Side-chain recognition between a minibinder and an HTTM-like protein

The surface that the binder covers is built mostly from helices of the target, an HTTM-like domain-containing protein from Actinomycetes. Alanine, leucine and phenylalanine make much of it nonpolar, with histidines, a glutamine and several charged residues among and around them. A 63-residue minibinder lays two helices across it. None of the binders described here has been made or assayed, so every structure and every effect on binding is a prediction.

The target sequence is MAGNEDVPVDKALKRVEQISSLGLVLASLEFLTQPQVFTDTGLLSWQVERSRHKWTAGKAGDLLDYLFKPPGIYLIYQLRLAAAVALVNPYSSKKVRDVAVAYIAATNYLLHFRIRYGTDGTEHMSLLTYATLTASRIFANDEKAKEACAWFLAGQTNLSYFAAGLSKLVGAPWRNGMAMPGIFRTTVYGDKRVYELLKSRPRLARAAGWGVVASELAMPLMMAAPKLPAWAMLGMGGGFHVGNAVFMGLNRFVYSFVGTYPAVVHVAKHMSANDVARLADFFRKLRRG

The starting binder is MKKKKKKRRLKIAKFFIKLLKFMKIHIKIFSGYDSPEAIIKLKFLEGIEKELEEEMEEEEEKQ

This is the structural model for those sequences.
């Protein structure tokens, strides 16, 4: 987004683009430094994933072999890395940025069919972010459309936190402290030092579980107080995700969610009394149904 | 001017409705709709989609 930076929504969307793309730099490097995962014997083997899609049995699947097997898949990620770097760079031209956003949006959709194993919230948010950034370019001369883009990103970010927090709140393992030790025991999120600490300290484990639940539920509420909670939200959200990245190896969560925070801050600063009333009415309707 | 603004609002609403439908499919395929988190997200997205559809129908009826 190479729009007029004096327009608040253009500034917010450009910052979303830059921060989110920093996450894609890291994600692309992660895959490019472990190319064996894409081979026929790797965890992300296309042979396995292709067998899940019956429509790929014919010539369409044979064509996709060129894209999704080595070396094609490496080229896709190399180009995604280059595009992401261009978007992080504030001095890239408008044409370069437009091409980079389009490429990332298109390959986000394409890779939707390539990487089905272990889908997480970061891939969901990245898909939404770059689809929305593309929409902001299609409607570039329409400030209301760009505001809708910012509102959509802010809404999706807060929905993600609220859903995660509420789902944990209704789960007994999160309330009784069993969830946190269990998570750190797993191969995916495991950290032996943290697991042993939490196993030996059940009150600490319960406090950590409630801390996660409270943090995720508090994030949407902080949008309602736009002056103070915007900066507190950035600190709390950033701290929460940094902690996740350090102890659970979830680096992608940092940039996919924090990348939308400029849109969240923009919406919080510009929320009118009418907007608040419409949100309250929407939640009233949703609760009754 | 009024018709041009209405046409633009319709295009924007249609884009977001399509994106919401894609999001629901994505959640069902990759998260499953048995998880509590997926159930909550789907309910919210359906609520948002319904509100947008109602706004579009109201705008079309004013023609």
């Amino acid at each position: 987004m190479a729009g007029n930076e004096d327009v608040p929504v253009d500034k917010a969307l450009k910052r979303v683009e830059q921060i989110s793309s920093l996450g894609l730099v890291l994600a692309s490097l992660e895959f490019l430094t472990q190319p064996q995962v894409f081979t026929d014997t790797g965890l992300l083997s296309w042979q396995v994933e292709r067998s899940r899609h019956k429509w790929t049995a014919g010539k369409a699947g044979d064509l996709l072999d060129y894209l999704f097997k080595p070396p094609g898949i490496y080229l896709i990620y190399q180009l995604r890395l280059a595009a992401a770097v261009a978007l992080v760079n504030p001095y890239s031209s408008k044409k370069v940025r437009d091409v980079a956003v389009a490429y990332i949006a298109a390959t986000n959709y394409l890779l939707h069919f390539r990487i089905r194993y272990g889908t997480d919230g970061t891939e969901h948010m990245s898909l939404l972010t770059y689809a929305t950034l593309t929409a902001s370019r299609i409607f570039a001369n329409d400030e209301k459309a760009k505001e809708a883009c910012a509102w959509f990103l802010a809404g999706q970010t807060n929905l993600s936190y609220f859903a995660a927090g509420l789902s944990k709140l209704v789960g007994a393992p999160w309330r009784n402290g069993m969830a946190m030790p269990g998570i750190f025991r797993t191969t995916v999120y495991g950290d032996k030092r943290v697991y042993e600490l939490l196993k030996s300290r059940p009150r600490l484990a319960r406090a950590a579980g409630w801390g996660v639940v409270a943090s995720e539920l508090a994030m949407p509420l902080m949008m309602a107080a736009p002056k103070l909670p915007a900066w507190a939200m950035l600190g709390m959200g950033g701290g929460f995700h940094v902690g996740n990245a350090v102890f659970m190896g979830l680096n992608r969560f940092v940039y996919s969610f924090v990348g939308t925070y400029p849109a969240v801050v923009h919406v919080a600063k510009h929320m009118s009394a009418n907007d608040v009333a419409r949100l309250a009415d929407f939640f009233r309707k949703l609760r009754r149904g | 001017m009024k018709k041009k603004k209405k046409k633009r609002r319709l295009k924007i609403a249609k884009f977001f409705i399509k994106l919401l439908k894609f999001m629901k499919i994505h959640i069902k395929i990759f998260s499953g709709y048995d998880s509590p988190e997926a159930i909550i997200k789907l309910k919210f997205l359906e609520g948002i989609e319904k509100e947008l559809e109602e706004e579009m129908e109201e705008e079309e009826e004013k023609q």

Each variant is built on, and compared with, the working design, meaning the best binder so far.

The first variant is L19W/F30T/E37L. In the starting binder, L19 rests against target L128 and F152, F30 against target H112 and R116, and E37 against target A163 and A164. The variant is predicted to engage the target less strongly than the working design does, and it has no reliable placement. Tryptophan may crowd its site and threonine may cover too little, but the effects cannot be separated.

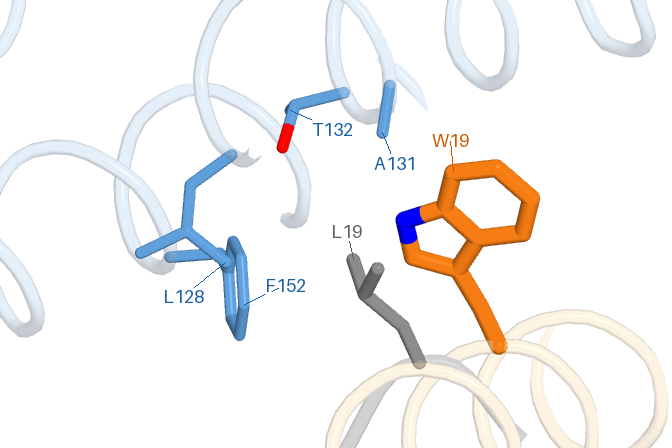
L19W beside target L128, A131, T132 and F152, with the old side chain in gray, the new one in orange and target residues in blue. Throughout, dashed lines are the polar contacts of just the one model drawn; the description keeps to bonds found in a majority of the models.

F16I/L20V/F44L/I48N alters both helices. Binder F16 meets target A148, C149 and F152, and L20 shares F152. Binder F44 lies among target L159, F162, F282, F283 and L286, while I48 touches F282. Predicted affinity decreases, and the arrangement of the complex is uncertain. Each substitution shrinks a nonpolar side chain or makes it polar, which probably leaves the surface poorly filled.

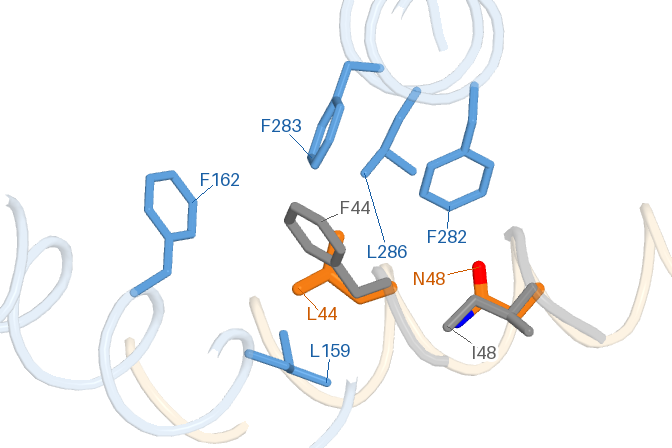
F44L and I48N, laid onto the earlier pose, with target L159, F162, F282, F283 and L286.

In F15K/F22Y/I29L/E37A, the original F15 contacts target A135, and F22 contacts target Y109 and L127. Binder I29 only grazes target R116, and E37 adjoins target A163 and A164. The combination weakens modelled binding and yields no trustworthy structure. A charged lysine facing nonpolar surface is a plausible cause, though it is not examined alone.

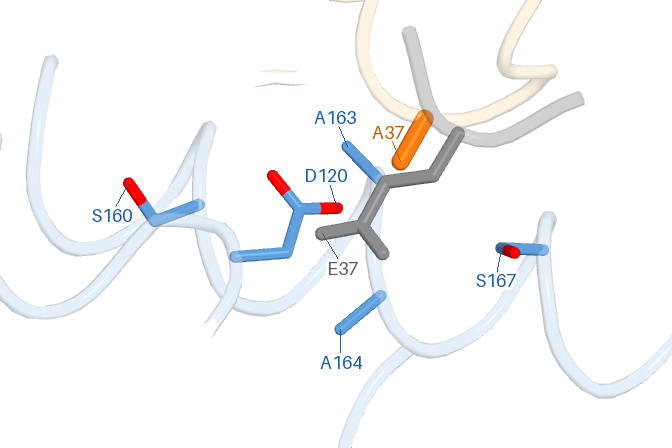
E37A near target S160, A163, A164 and S167.

I29T/K43E/L45V/E55F again changes the residue that grazes target R116. Binder K43 touches target L286 and hydrogen-bonds to the backbone of L286 and G289, L45 meets target L159, and E55 forms a salt bridge with target R278. Once these substitutions are introduced, the predicted interaction persists essentially unaltered, and the working design is retained. E43 still touches L286 without the hydrogen bonds, while T29, V45 and F55 make no lasting contact. The lost interactions appear to contribute little at this stage.

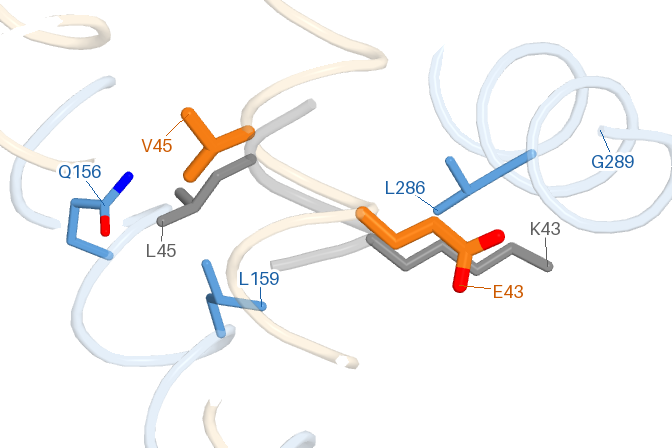
K43E and L45V with target Q156, L159, L286 and G289.

K43R changes only the lysine that bonds to the backbone of target L286 and G289. In terms of predicted binding, it is neither a clear gain nor a loss, and it is not adopted. Arginine keeps the contact and the hydrogen bond with L286, but not the bond to G289. Since the preceding variant tolerates glutamate here, a particular charge seems unnecessary.

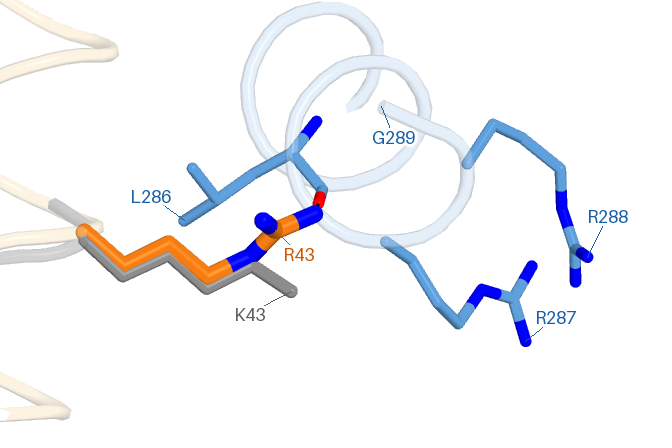
K43R beside target L286, R287, R288 and G289.

L19R replaces the leucine lying against target L128 and F152. For binding to the target, it is predicted to be detrimental, and the binder has no dependable position. As the only substitution, it carries the whole effect. The likely reason is that a charged group pays heavily for leaving water when its new neighbors are hydrocarbon.

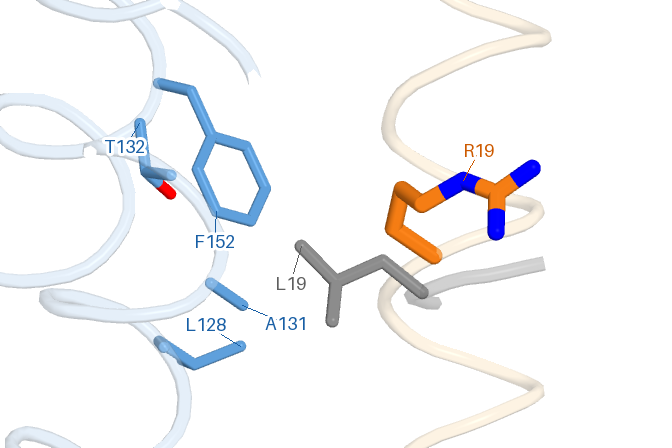
L19R among target L128, A131, T132 and F152.

F16S/L20F/M23I/H26L runs along the first helix. Binder F16 and L20 both touch target F152, with F16 also reaching A148 and C149. Binder M23 lies against target H124, L128 and Q156, and H26 meets target H112 and hydrogen-bonds to H124. This variant is expected to hold the target less strongly than the working design, and its placement is unresolved. Losing the ring at 16 and the hydrogen-bonding group at 26 could each contribute.

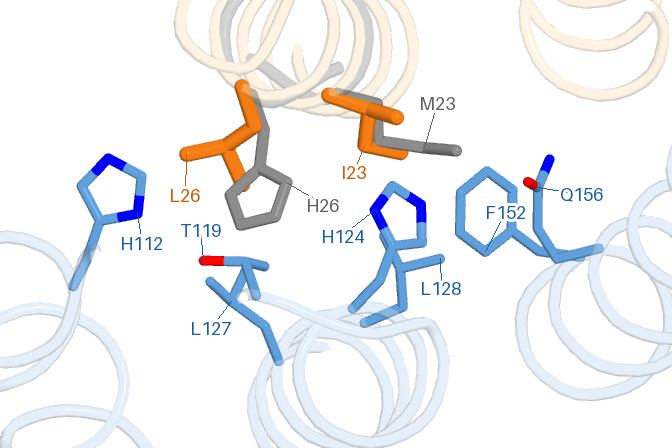
M23I and H26L, laid onto the earlier pose, with target H112, H124, L128 and Q156.

F22A/F30M/K41L/L45Y replaces binder residues that touch, respectively, target Y109 and L127, H112 and R116, A163, and L159. Computed affinity roughly matches that of the working design, which stays in place. The modelled complex is unreliable, however, so no contacts explain the result, and it is weak evidence that these positions are free to vary.

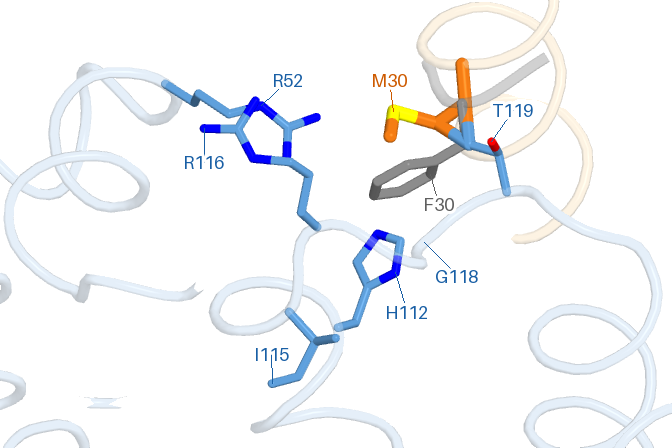
F30M near target H112, I115, R116 and T119.

M23Q exchanges the methionine lying against target H124, L128 and Q156 for an amide of similar length. It greatly improves predicted binding and becomes the working design. Q23 still touches H124 and L128, and now hydrogen-bonds to both H124 and Q156. Elsewhere, binder F16 gains contact with target T132, L19 with target A131, and I40 with target F162. Glutamine probably satisfies polar groups that methionine merely covers, allowing both helices to seat more closely.

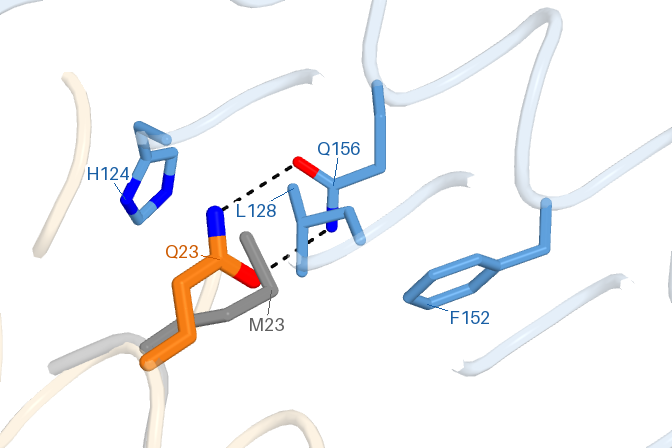
M23Q with target H124, L128, F152 and Q156.

L20P/K43Q/E55R is made on this new background, where L20 touches target F152, K43 bonds to the backbone of target L286 and G289, and E55 has only marginal contact with target R278. With these substitutions, the modelled interaction weakens sharply and no convincing complex emerges. Proline is the leading suspect because it interrupts helical hydrogen bonding, although R55 may also repel R278.

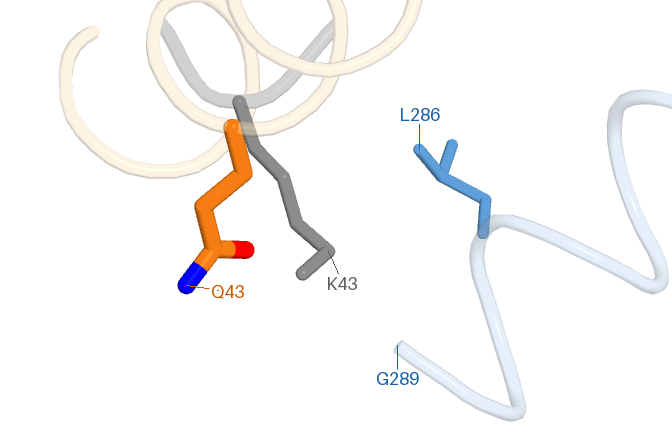
K43Q beside target L286 and G289.

In L19I/K41G/F44H/E51K, the outgoing L19 contacts target L128, A131 and F152, and K41 contacts target A163. Binder F44 sits in the nonpolar cluster around target L159, F162 and L286, and E51 pairs with target K285. In predicted binding, this is a large step backward, with no well-defined placement. Possible causes include a helix loosened by glycine, a more polar ring in the cluster, and a lysine facing another lysine.

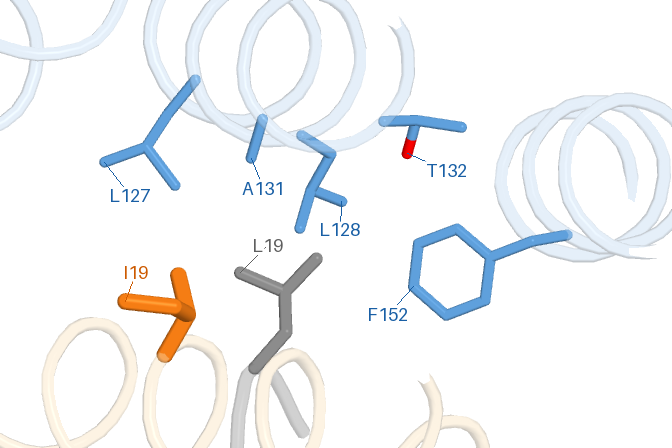
L19I, laid onto the earlier pose, with target L128, A131, T132 and F152.

R8N/K11M/I48F changes two basic residues and an isoleucine. Binder R8 brushes target F139, N141 and D142, K11 lies against target F139, and I48 against target F282. The set is predicted to be beneficial and is carried forward. N8 and M11 both rest against F139, and F48 keeps the contact with F282. Uncharged neighbors may suit F139 better, and a ring offers F282 more surface, but no single substitution can be credited.

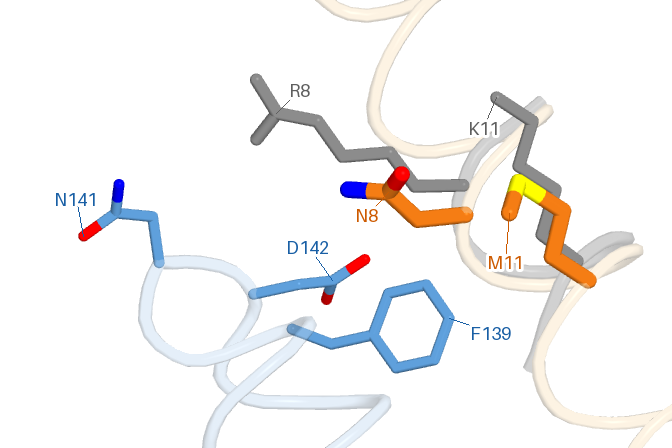
R8N and K11M with target F139, N141 and D142.

I12N/L19I/K41Q follows. Binder I12 touches target F139 and A145, L19 touches target L128, A131 and F152, and K41 touches target A163. The variant is modelled to engage less strongly than the working design, and the binder shifts. N12 hydrogen-bonds to target D142 and, backbone to backbone, to K144. I19 now meets target A148 and F152, and Q41 bonds to target Q156. Binder N8 and M11 both leave F139. The new hydrogen bonds apparently fail to repay the disturbed nonpolar fit.

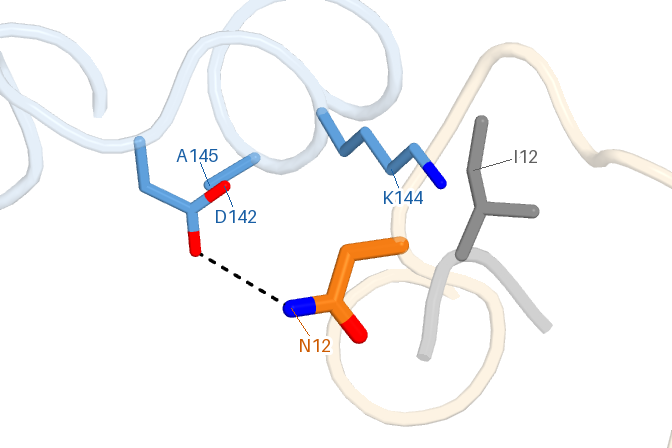
I12N with target D142, K144 and A145, the old binder laid onto the new pose.

E51D shortens a glutamate that touches target F282 and forms a salt bridge with K285, close to the like-charged D281. Predicted affinity is about level with the working design, so E51 remains. Aspartate keeps the salt bridge but no longer lies against F282 or near D281, and binder F48 gains contact with target F152. These small changes may offset one another.

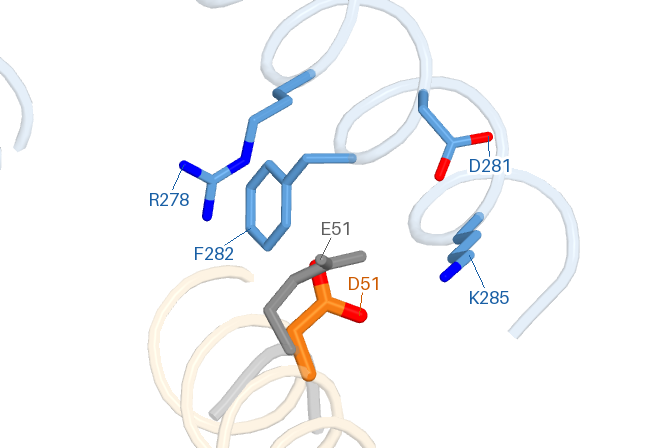
E51D among target R278, D281, F282 and K285.

F16L removes the ring that spans target A148, C149 and F152. It weakens predicted binding and is set aside. Leucine retains only F152, and a new salt bridge between binder R9 and target D142 does not compensate. Nonpolar character alone thus seems insufficient here, and the reach of phenylalanine probably matters, in keeping with the earlier variants carrying isoleucine or serine.

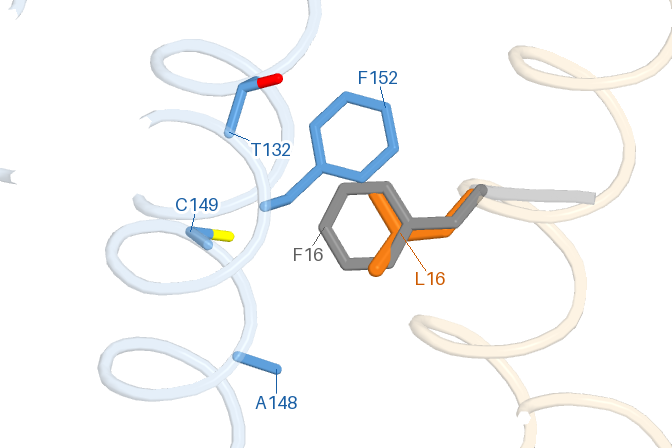
F16L with target T132, A148, C149 and F152.

In K5E/R9M/A13L/I29Q, the original K5 skims target D142, and R9 lies against target K144, bringing positive charges together. Binder A13 and I29 have no persistent target contact. Once the substitutions are introduced, the computed interaction strengthens, and this becomes the working design. M9 rests against target K144 and A148, E5 and Q29 make only glancing contacts, and L13 stays clear. Binder I12 gains target A135 and C149, while P36, E37 and K41 give up some contacts around target A163 and S167. Relief of repulsion at position 9 is a reasonable explanation, though it is not isolated.

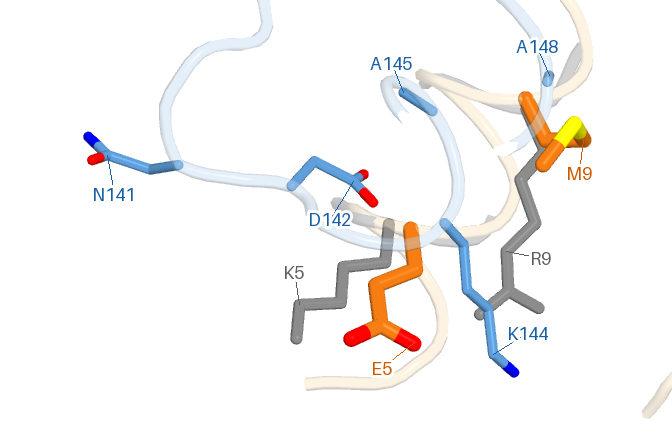
R9M and K5E with target D142, K144, A145 and A148.

N8D/H26P/F48Y acts on two hydrogen-bonding residues and a ring. Binder N8 touches target F139 and bonds to D142, and H26 touches target H112 and bonds to H124. Binder F48 by now lies against target F152, G155, Q156 and L159. In terms of predicted binding, the variant falls far behind and has no credible placement. Aspartate could repel D142, proline could break the helix, and the tyrosine hydroxyl may lack room.

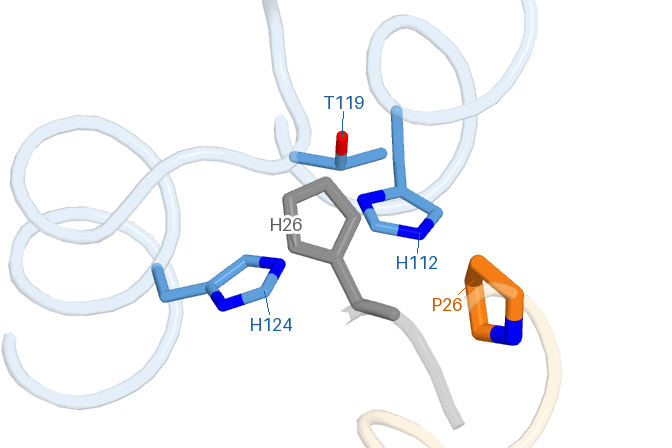
H26P beside target H112, T119 and H124.

The best design overall therefore combines M23Q, R8N/K11M/I48F and K5E/R9M/A13L/I29Q. It is predicted to bind far better than the starting binder, and its interface is modelled with confidence.

Its sequence is MKKKEKKNMLMILKFFIKLLKFQKIHIKQFSGYDSPEAIIKLKFLEGFEKELEEEMEEEEEKQ

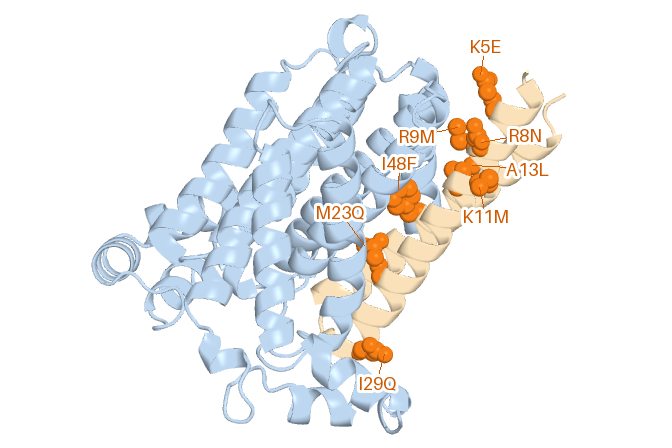
The final complex, with the target in pale blue, the binder in pale orange and the side chains that differ from the start as orange spheres.

For this target, the predictions favor two unbroken helices with a well-filled nonpolar face. The best-supported choices, each examined singly, are glutamine at binder position 23, facing target H124 and Q156, phenylalanine at 16, spanning target A148, C149 and F152, and leucine rather than arginine at 19. Evidence from combined substitutions supports nonpolar residues at 12, 15 and 20, phenylalanines at 44 and 48 around target L159, histidine at 26 to bond with target H124, and uncharged residues at 8, 9 and 11 near target F139 and K144. Acidic residues at 51, 54, 55 and 58 complement target R278 and K285, although the bridge from 55 appears dispensable and position 43 tolerates either charge. The predictions argue against charges in the nonpolar face, smaller replacements for its central rings, proline within the helices, and hydrogen bonds gained at the expense of nonpolar fit.